# Fitting a nanobody to a bacterial DUF433 domain

The site on this bacterial DUF433 domain-containing protein mixes greasy and aromatic side chains with charged groups and exposed loop backbone. A binder has to cover the nonpolar surface while supplying partners for the polar groups that it shields from water.

Target sequence: MQLEDAVWVDPGRMSGVPCFRGTRLPVQQLFDWIEDGVPLDEFLRDFQVDRRAATAVLRAGASAVCAAATRDPNCSADS

Starting nanobody: QVQLQESGGGLVQAGGSLRLSCAASGRVRGLYAVGWFRKAPGKEREFVAAINLFLGDIYYADSVKGRFAFSRDNAKNTVYLQMNSLKPEDTAVYYCVAADVNNDDDDPFGDNAYWGQGTQVTVSS

A model of the two together, with the target as the first chain:
Amino acid sequence: MQLEDAVWVDPGRMSGVPCFRGTRLPVQQLFDWIEDGVPLDEFLRDFQVDRRAATAVLRAGASAVCAAATRDPNCSADS
Amino acid sequence: QVQLQESGGGLVQAGGSLRLSCAASGRVRGLYAVGWFRKAPGKEREFVAAINLFLGDIYYADSVKGRFAFSRDNAKNTVYLQMNSLKPEDTAVYYCVAADVNNDDDDPFGDNAYWGQGTQVTVSS
């Protein structure tokens, strides 16, 4: 699943924050829950999020860190 | 599945105050917005106030702005509507309403939202 299949952005939805596609759930919630030590399966169940969508967001985050740290925009997390 | 229970309605003289409460139970983690609507006889249901639970933004109808104050207690899964300077035209049944993150409607507080049973507010002159 590509990031554009998992996430949508619109200025009229949630003040333009990125949400899981088809929802008003900010993608930041996934990262906040993981930081709080909540298992991914509990997050997926509680918010009814497709695992593929959550994985796409996590991989995009990892790729962004990789790109920033190496100064290489092609650095990406392995699928 | 979310259940909403309103309380705090009653009879009050014009200029008086009431505080409405709405307690949510069930799958409350999926809610992104909670609000209040009111229905007076012969009128359509009217938006009163709402909060976005993730962003914290609070919205008021122009007719209540400055008189009504929205607040919440996350530990109790409860929101409050403090109603001050009440007028006879505020007389209505007040409904708590909640919207789920998975609700795909353009109107988050439509038929697919969770609605409470309502609490009567009567303001006498």
């Amino acid at each position: 699943m590509q990031l554009e299949d998992a996430v949508w952005v619109d200025p009229g939805r949630m003040s333009g924050v990125p949400c899981f596609r088809g929802t008003r759930l900010p993608v930041q919630q996934l990262f906040d829950w993981i930081e709080d030590g909540v298992p991914l399966d509990e997050f997926l169940r509680d918010f009814q999020v497709d695992r593929r969508a959550a994985t796409a967001v996590l991989r995009a985050g990892a790729s962004a860190v990789c790109a920033a740290a190496t100064r290489d925009p092609n650095c990406s997390a392995d699928s | 599945q979310v259940q909403l229970q309103e309380s705090g309605g009653g009879l009050v003289q014009a200029g008086g105050s009431l505080r409405l409460s709405c307690a949510a139970s069930g799958r409350v983690r999926g809610l992104y917005a909670v609000g209040w609507f009111r229905k007076a006889p012969g009128k359509e249901r009217e938006f009163v106030a709402a909060i976005n639970l993730f962003l914290g933004d609070i919205y008021y109808a122009d007719s209540v702005k400055g008189r009504f104050a929205f607040s919440r207690d996350n530990a109790k899964n409860t929101v409050y509507l403090q109603m001050n300077s009440l007028k006879p035209e505020d007389t209505a049944v007040y409904y708590c309403v909640a919207a789920d993150v998975n609700n795909d409607d353009d109107d988050p507080f439509g038929d697919n939202a969770y609605w409470g049973q309502g609490t009567q507010v009567t303001v006498s002159s």

All structures and outcomes here come from prediction, and real binding may differ. Numbering runs sequentially along each chain and follows no antibody scheme.

Initially, the binder's CDR1 reaches the target's helical W33 and D46, CDR2 gathers around target M14, and CDR3 hydrogen-bonds to target R24, F47 and Q48. Each mutant is made from and compared with the current lead, at first the starting nanobody. Its edits are kept only if it takes the lead.

## Mutant 1

L55R with V101Y is strongly disfavored by the calculation, and no reliable complex emerges. In the lead, binder L55 touches target M14, while V101 lies against target R24 and L25. Charge at the first position or bulk at the second could disrupt these contacts.

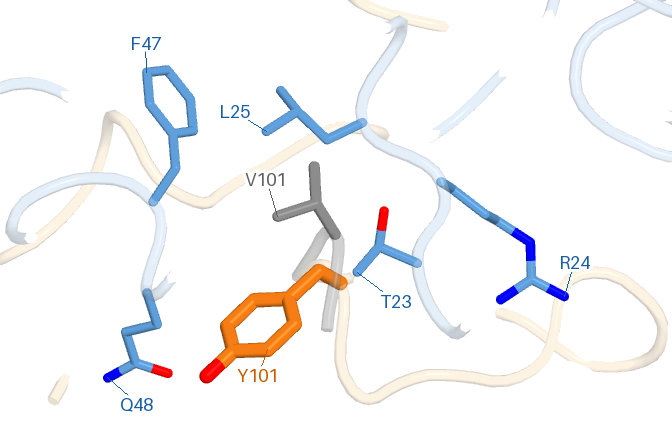
V101Y overlaid on the lead's pose near target R24 and L25, with the old side chain gray, the new one orange and target residues blue. In every panel, a dashed line is a polar contact in that particular model; only those that persist from model to model count as bonds in the text.

## Mutant 2

R29V, Y32W, N102Y and D105E together are predicted to boost binding. In CDR1, V29 gives up salt bridges to target E42 and D46 but adds contact with target F47. W32 still covers target M14 and R24, without tyrosine's hydrogen bond. In CDR3, Y102 rests on target T23 and Q48 and hydrogen-bonds to the backbone of F47 and Q48, while E105 keeps a backbone bond to R24. Added packing may explain the gain, though no edit is isolated. This becomes the current lead.

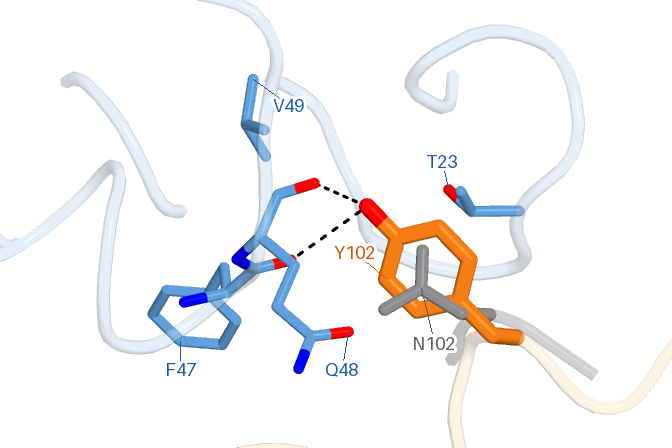
N102Y beside target T23, F47 and Q48.

## Mutant 3

N52P plus D106E gives a much poorer predicted binder, with no dependable placement. Binder N52 had contacted target M14, whereas D106 only grazed target R24. Proline may distort CDR2 by restricting its backbone.

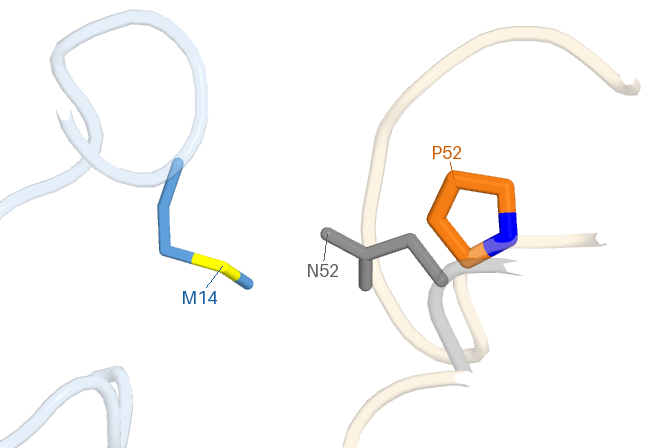
N52P beside target M14.

## Mutant 4

V29R, W32Y and Y102L are predicted to diminish binding sharply. Binder R29 regains its salt bridges but loses packing on target D46 and F47, and Y32 again hydrogen-bonds to target R24. L102 touches only target Q48. Leucine's side chain cannot hydrogen-bond, and the lost bonds to the target backbone plausibly contribute.

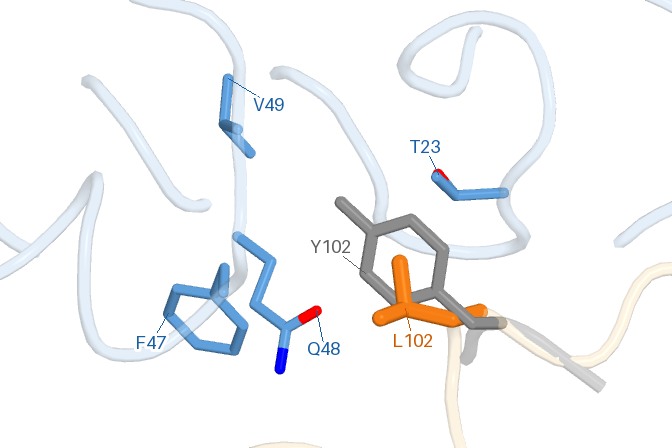
Y102L beside target T23, F47 and Q48.

## Mutant 5

The combination V29R, V101A, Y102N and N103D is predicted to be neutral, so the lead stands. Binder R29 now makes both salt bridges while covering target W33, D46 and F47, and D104 picks up target W8. A101 loses packing on target R24, N102 retains only the bond to the target F47 backbone, and D103 preserves a backbone bond to R24. Gains and losses may cancel.

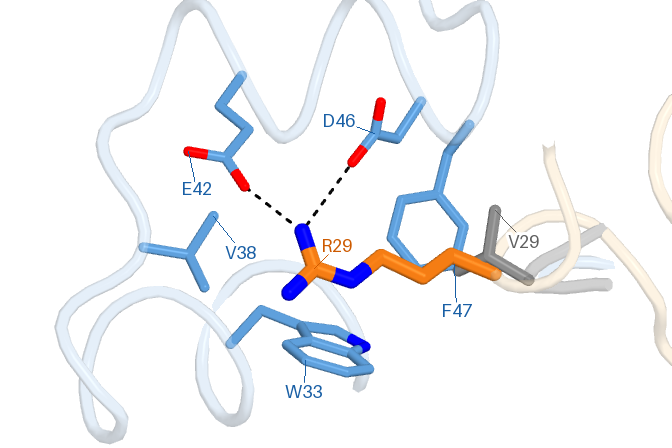
V29R among target W33, E42, D46 and F47.

## Mutant 6

With V29M and N52L, the mutant is far inferior by the score and cannot be placed confidently. Both edits look reasonable for nonpolar neighbors, target W33 and F47 at the first position and M14 at the second. The earlier contacts do not explain the loss.

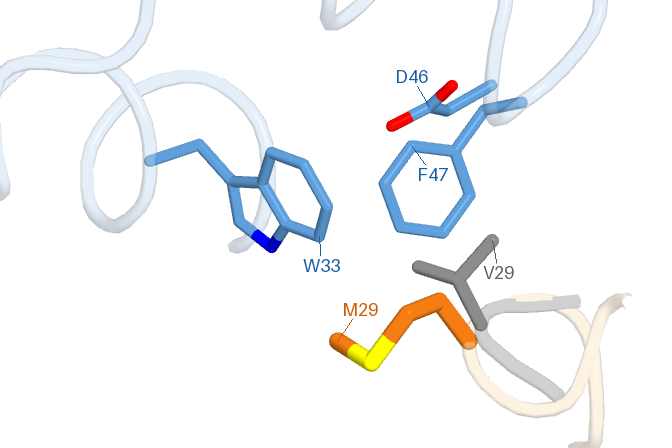
V29M overlaid on the lead's pose near target W33, D46 and F47.

## Mutant 7

V101M and Y102T are predicted to be highly deleterious, leaving the binding mode unresolved. Flexible methionine may fit target R24 and L25 less well than valine, and threonine may be too short to reach the target backbone as tyrosine does.

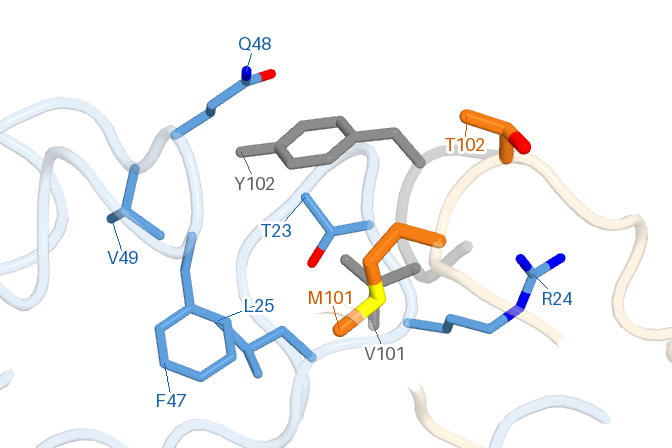
V101M and Y102T near target T23, R24, L25, F47 and Q48.

## Mutant 8

The calculation disfavors W32Y with Y102I. Binder Y32 recovers its hydrogen bond to target R24, but I102 merely brushes target G22, F47 and Q48. As in mutant 4, an aliphatic residue loses the bonds to the target backbone, although both mutants also carry W32Y, which could share responsibility.

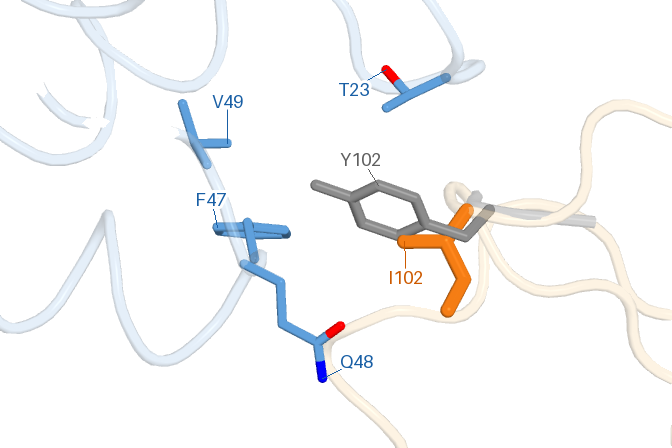
Y102I beside target T23, F47 and Q48.

## Mutant 9

V101A with Y102N is predicted to diminish binding greatly, and no convincing pose appears. Both edits shrink side chains that lay against the target. The same pair was tolerated in mutant 5, suggesting that V29R, N103D or both compensated there.

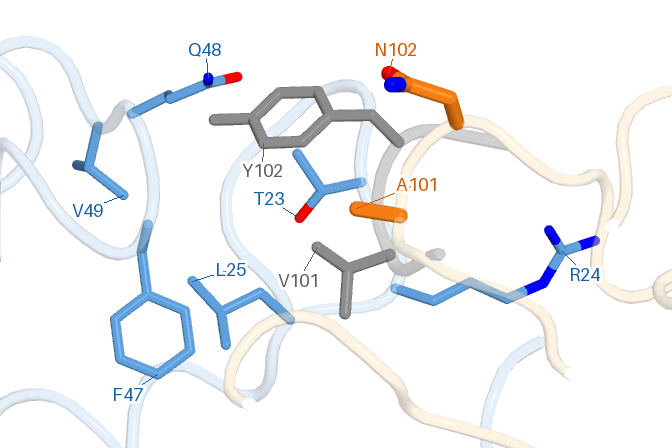
V101A and Y102N overlaid on the lead's pose near target R24, L25, F47 and Q48.

## Mutant 10

Y102S and D106W make a far poorer predicted binder whose placement is uncertain. Serine removes the ring that covered target T23 and Q48, while tryptophan replaces an acid at the edge of target R24 with a bulky group. Either could be costly.

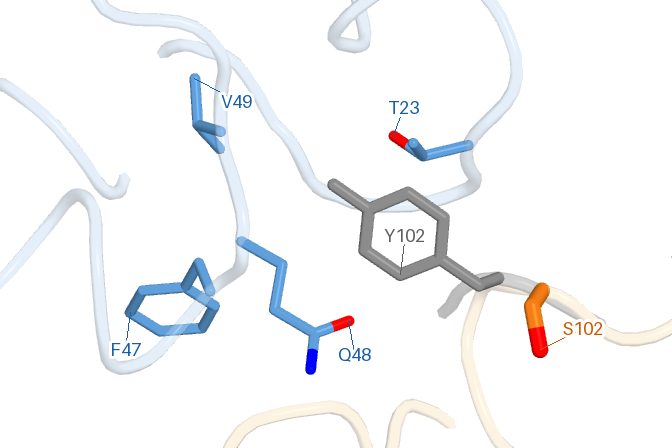
Y102S overlaid on the lead's pose near target T23, F47 and Q48.

## Mutant 11

L55Y plus D57S is heavily disfavored by the calculation. Binder Y55 reaches beyond target M14 to V17 and P26, but N52 loses M14, and S57 gives up a faint contact with target S15. The larger ring may unsettle CDR2 despite touching more of the target.

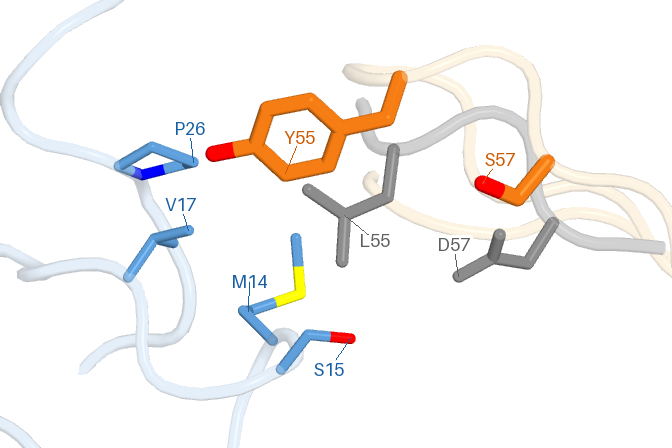
L55Y and D57S near target M14, S15, V17 and P26.

## Mutant 12

V29Y, W32Q and F54W prove markedly inferior by the score, with no trustworthy complex. Binder F54 had nestled among target M14, L25, P26 and Q29, where tryptophan may be too large. The other edits add bulk beside target W33 and remove a ring from M14 and R24, so the cause is ambiguous.

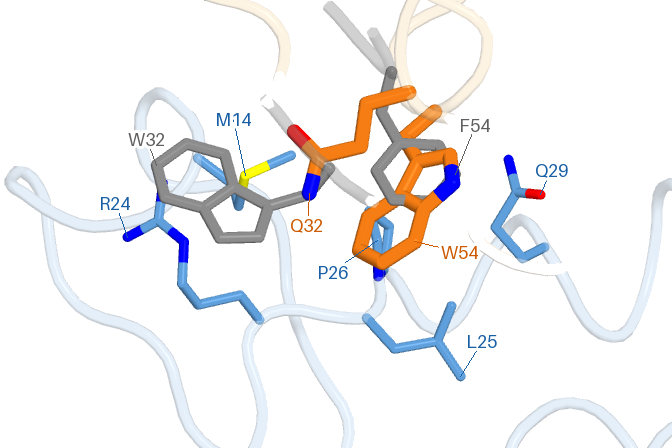
F54W and W32Q near target M14, R24, L25, P26 and Q29.

## Mutant 13

W32R with V101A is predicted to be very deleterious, and the pose is unreliable. Both original side chains covered target R24. Arginine would bring a like charge next to it, and alanine offers less nonpolar surface.

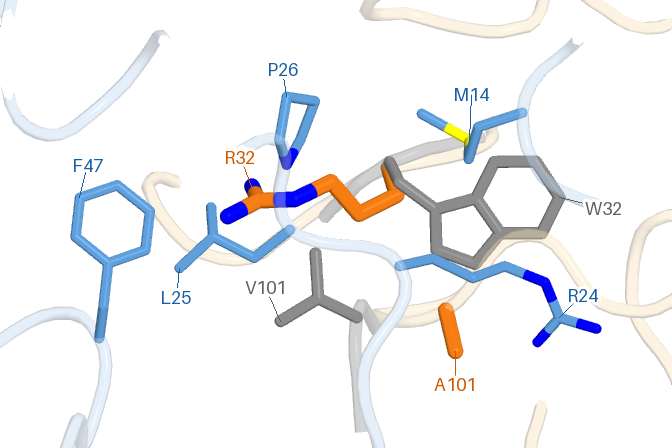
V101A and W32R overlaid on the lead's pose near target M14, R24 and L25.

## Mutant 14

Y102H with N103D yields a better predicted binder. H102, another ring able to donate hydrogen bonds, keeps tyrosine's packing on target T23 and Q48 and its bonds to the F47 and Q48 backbone. Binder D103 still bonds to target R24 through its backbone. Its negative charge may complement that arginine, but the unchanged contacts leave the reason open. This mutant is now the current lead.

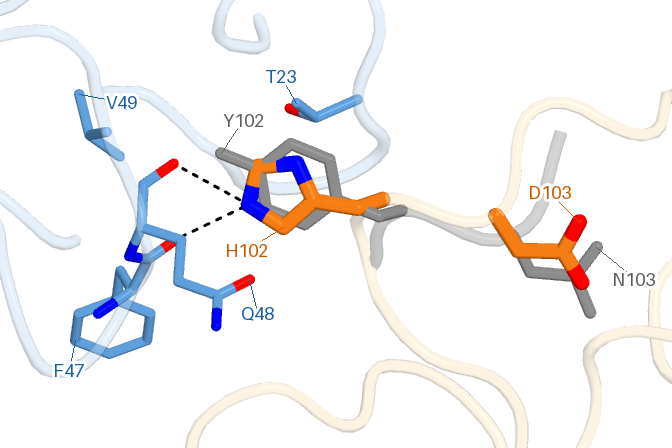
Y102H and N103D with target T23, F47 and Q48.

## Mutant 15

The calculation strongly disfavors F54Y with D57Q and finds no secure pose. Tyrosine adds a hydroxyl that may lack a partner among target M14, L25 and P26, while glutamine removes a charge near target S15. Their effects cannot be separated.

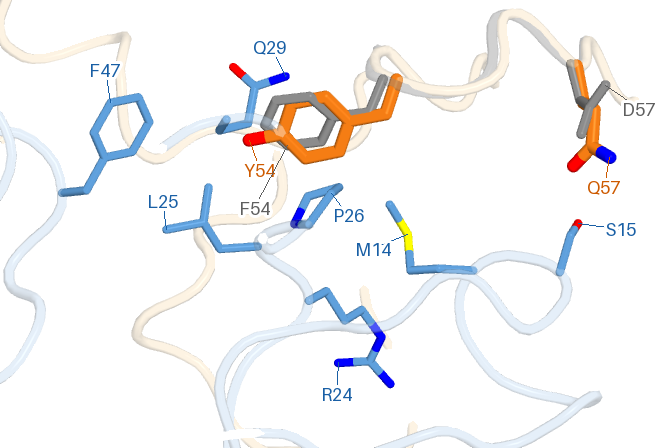
F54Y and D57Q overlaid on the lead's pose near target M14, S15, L25 and P26.

## Mutant 16

V29R and E105D are predicted to leave binding about unchanged, and neither is kept. Binder R29 retains valine's contacts and adds salt bridges to target E42 and D46, whose benefit may be offset by the cost of removing water from the charges. D105 makes the same backbone bond to target R24 as glutamate.

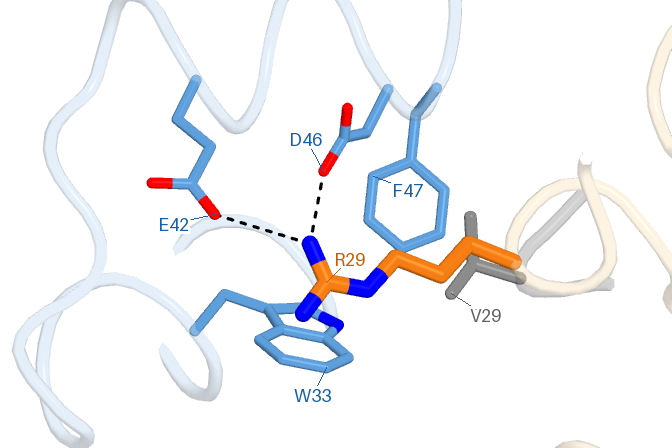
V29R among target W33, E42, D46 and F47.

## Mutant 17

V101I, D104E and N112L are together predicted to be beneficial. Binder I101 keeps the backbone pairing with target R24 and the packing on R24 and L25, and now also reaches target F47. Positions 104 and 112 have no persistent target contact before or after. Isoleucine's extra carbon is a plausible cause, though the other edits could act on loop shape. All three enter the current lead.

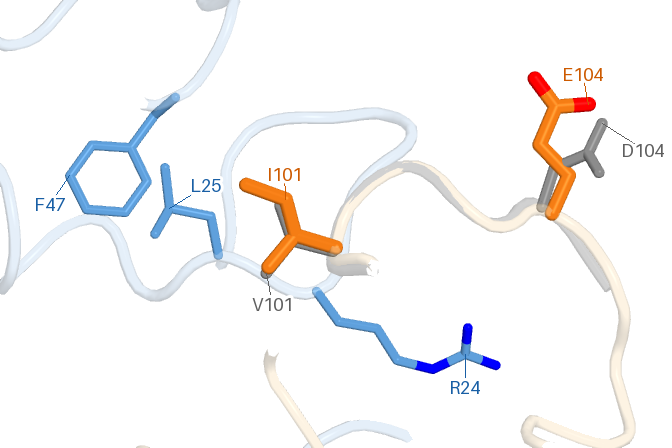
V101I and D104E with target R24, L25 and F47.

## Mutant 18

V29F, F54I, L55Y and E105Q are far inferior by the score. Binder F29 loses target F47, I54 loses target L25 and Q29, and Y55 loses target V17, which leucine reaches in this lead. Q105 keeps its backbone bond to target R24. As in mutant 11, binder N52 leaves target M14. Thinner packing across both CDR1 and CDR2 probably contributes.

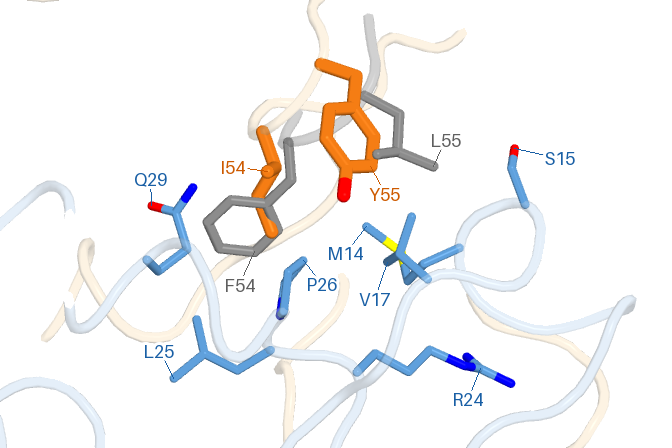
F54I and L55Y near target M14, V17, L25, P26 and Q29.

## What the target wants

The best design is mutant 17, carrying R29V, Y32W, V101I, N102H, N103D, D104E, D105E and N112L. It is a far better predicted binder than the start, with a moderately confident interface.

Final sequence: QVQLQESGGGLVQAGGSLRLSCAASGRVVGLWAVGWFRKAPGKEREFVAAINLFLGDIYYADSVKGRFAFSRDNAKNTVYLQMNSLKPEDTAVYYCVAADIHDEEDDPFGDLAYWGQGTQVTVSS

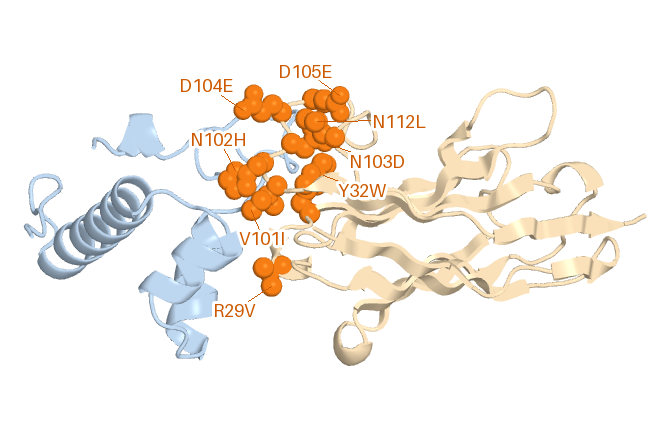
The final complex, with the target pale blue, the binder pale orange and side chains that differ from the start as orange spheres.

The predictions favor a CDR3 that engages target R24 through the backbone of binder positions 101, 103 and 105, with acidic side chains at the last two. Position 101 suits a branched hydrophobe such as isoleucine against target L25 and F47. Position 102 suits a hydrogen-bonding ring, histidine or tyrosine, that covers target T23 and Q48 and reaches the F47 and Q48 backbone.

In CDR1, binder R27 bonds to the target D46 backbone, W32 covers target M14 and R24, and position 29 accepts valine or arginine against target W33 and F47, with no clear advantage from salt bridges. In CDR2, the predictions favor keeping N52, F54 and L55 around target M14, since every mutant altering them fares much worse.

They argue against aliphatic or small hydroxyl residues at binder position 102, long or aromatic ones at 101, and positive charge at 32. Because every mutant combines edits, these preferences remain inferences.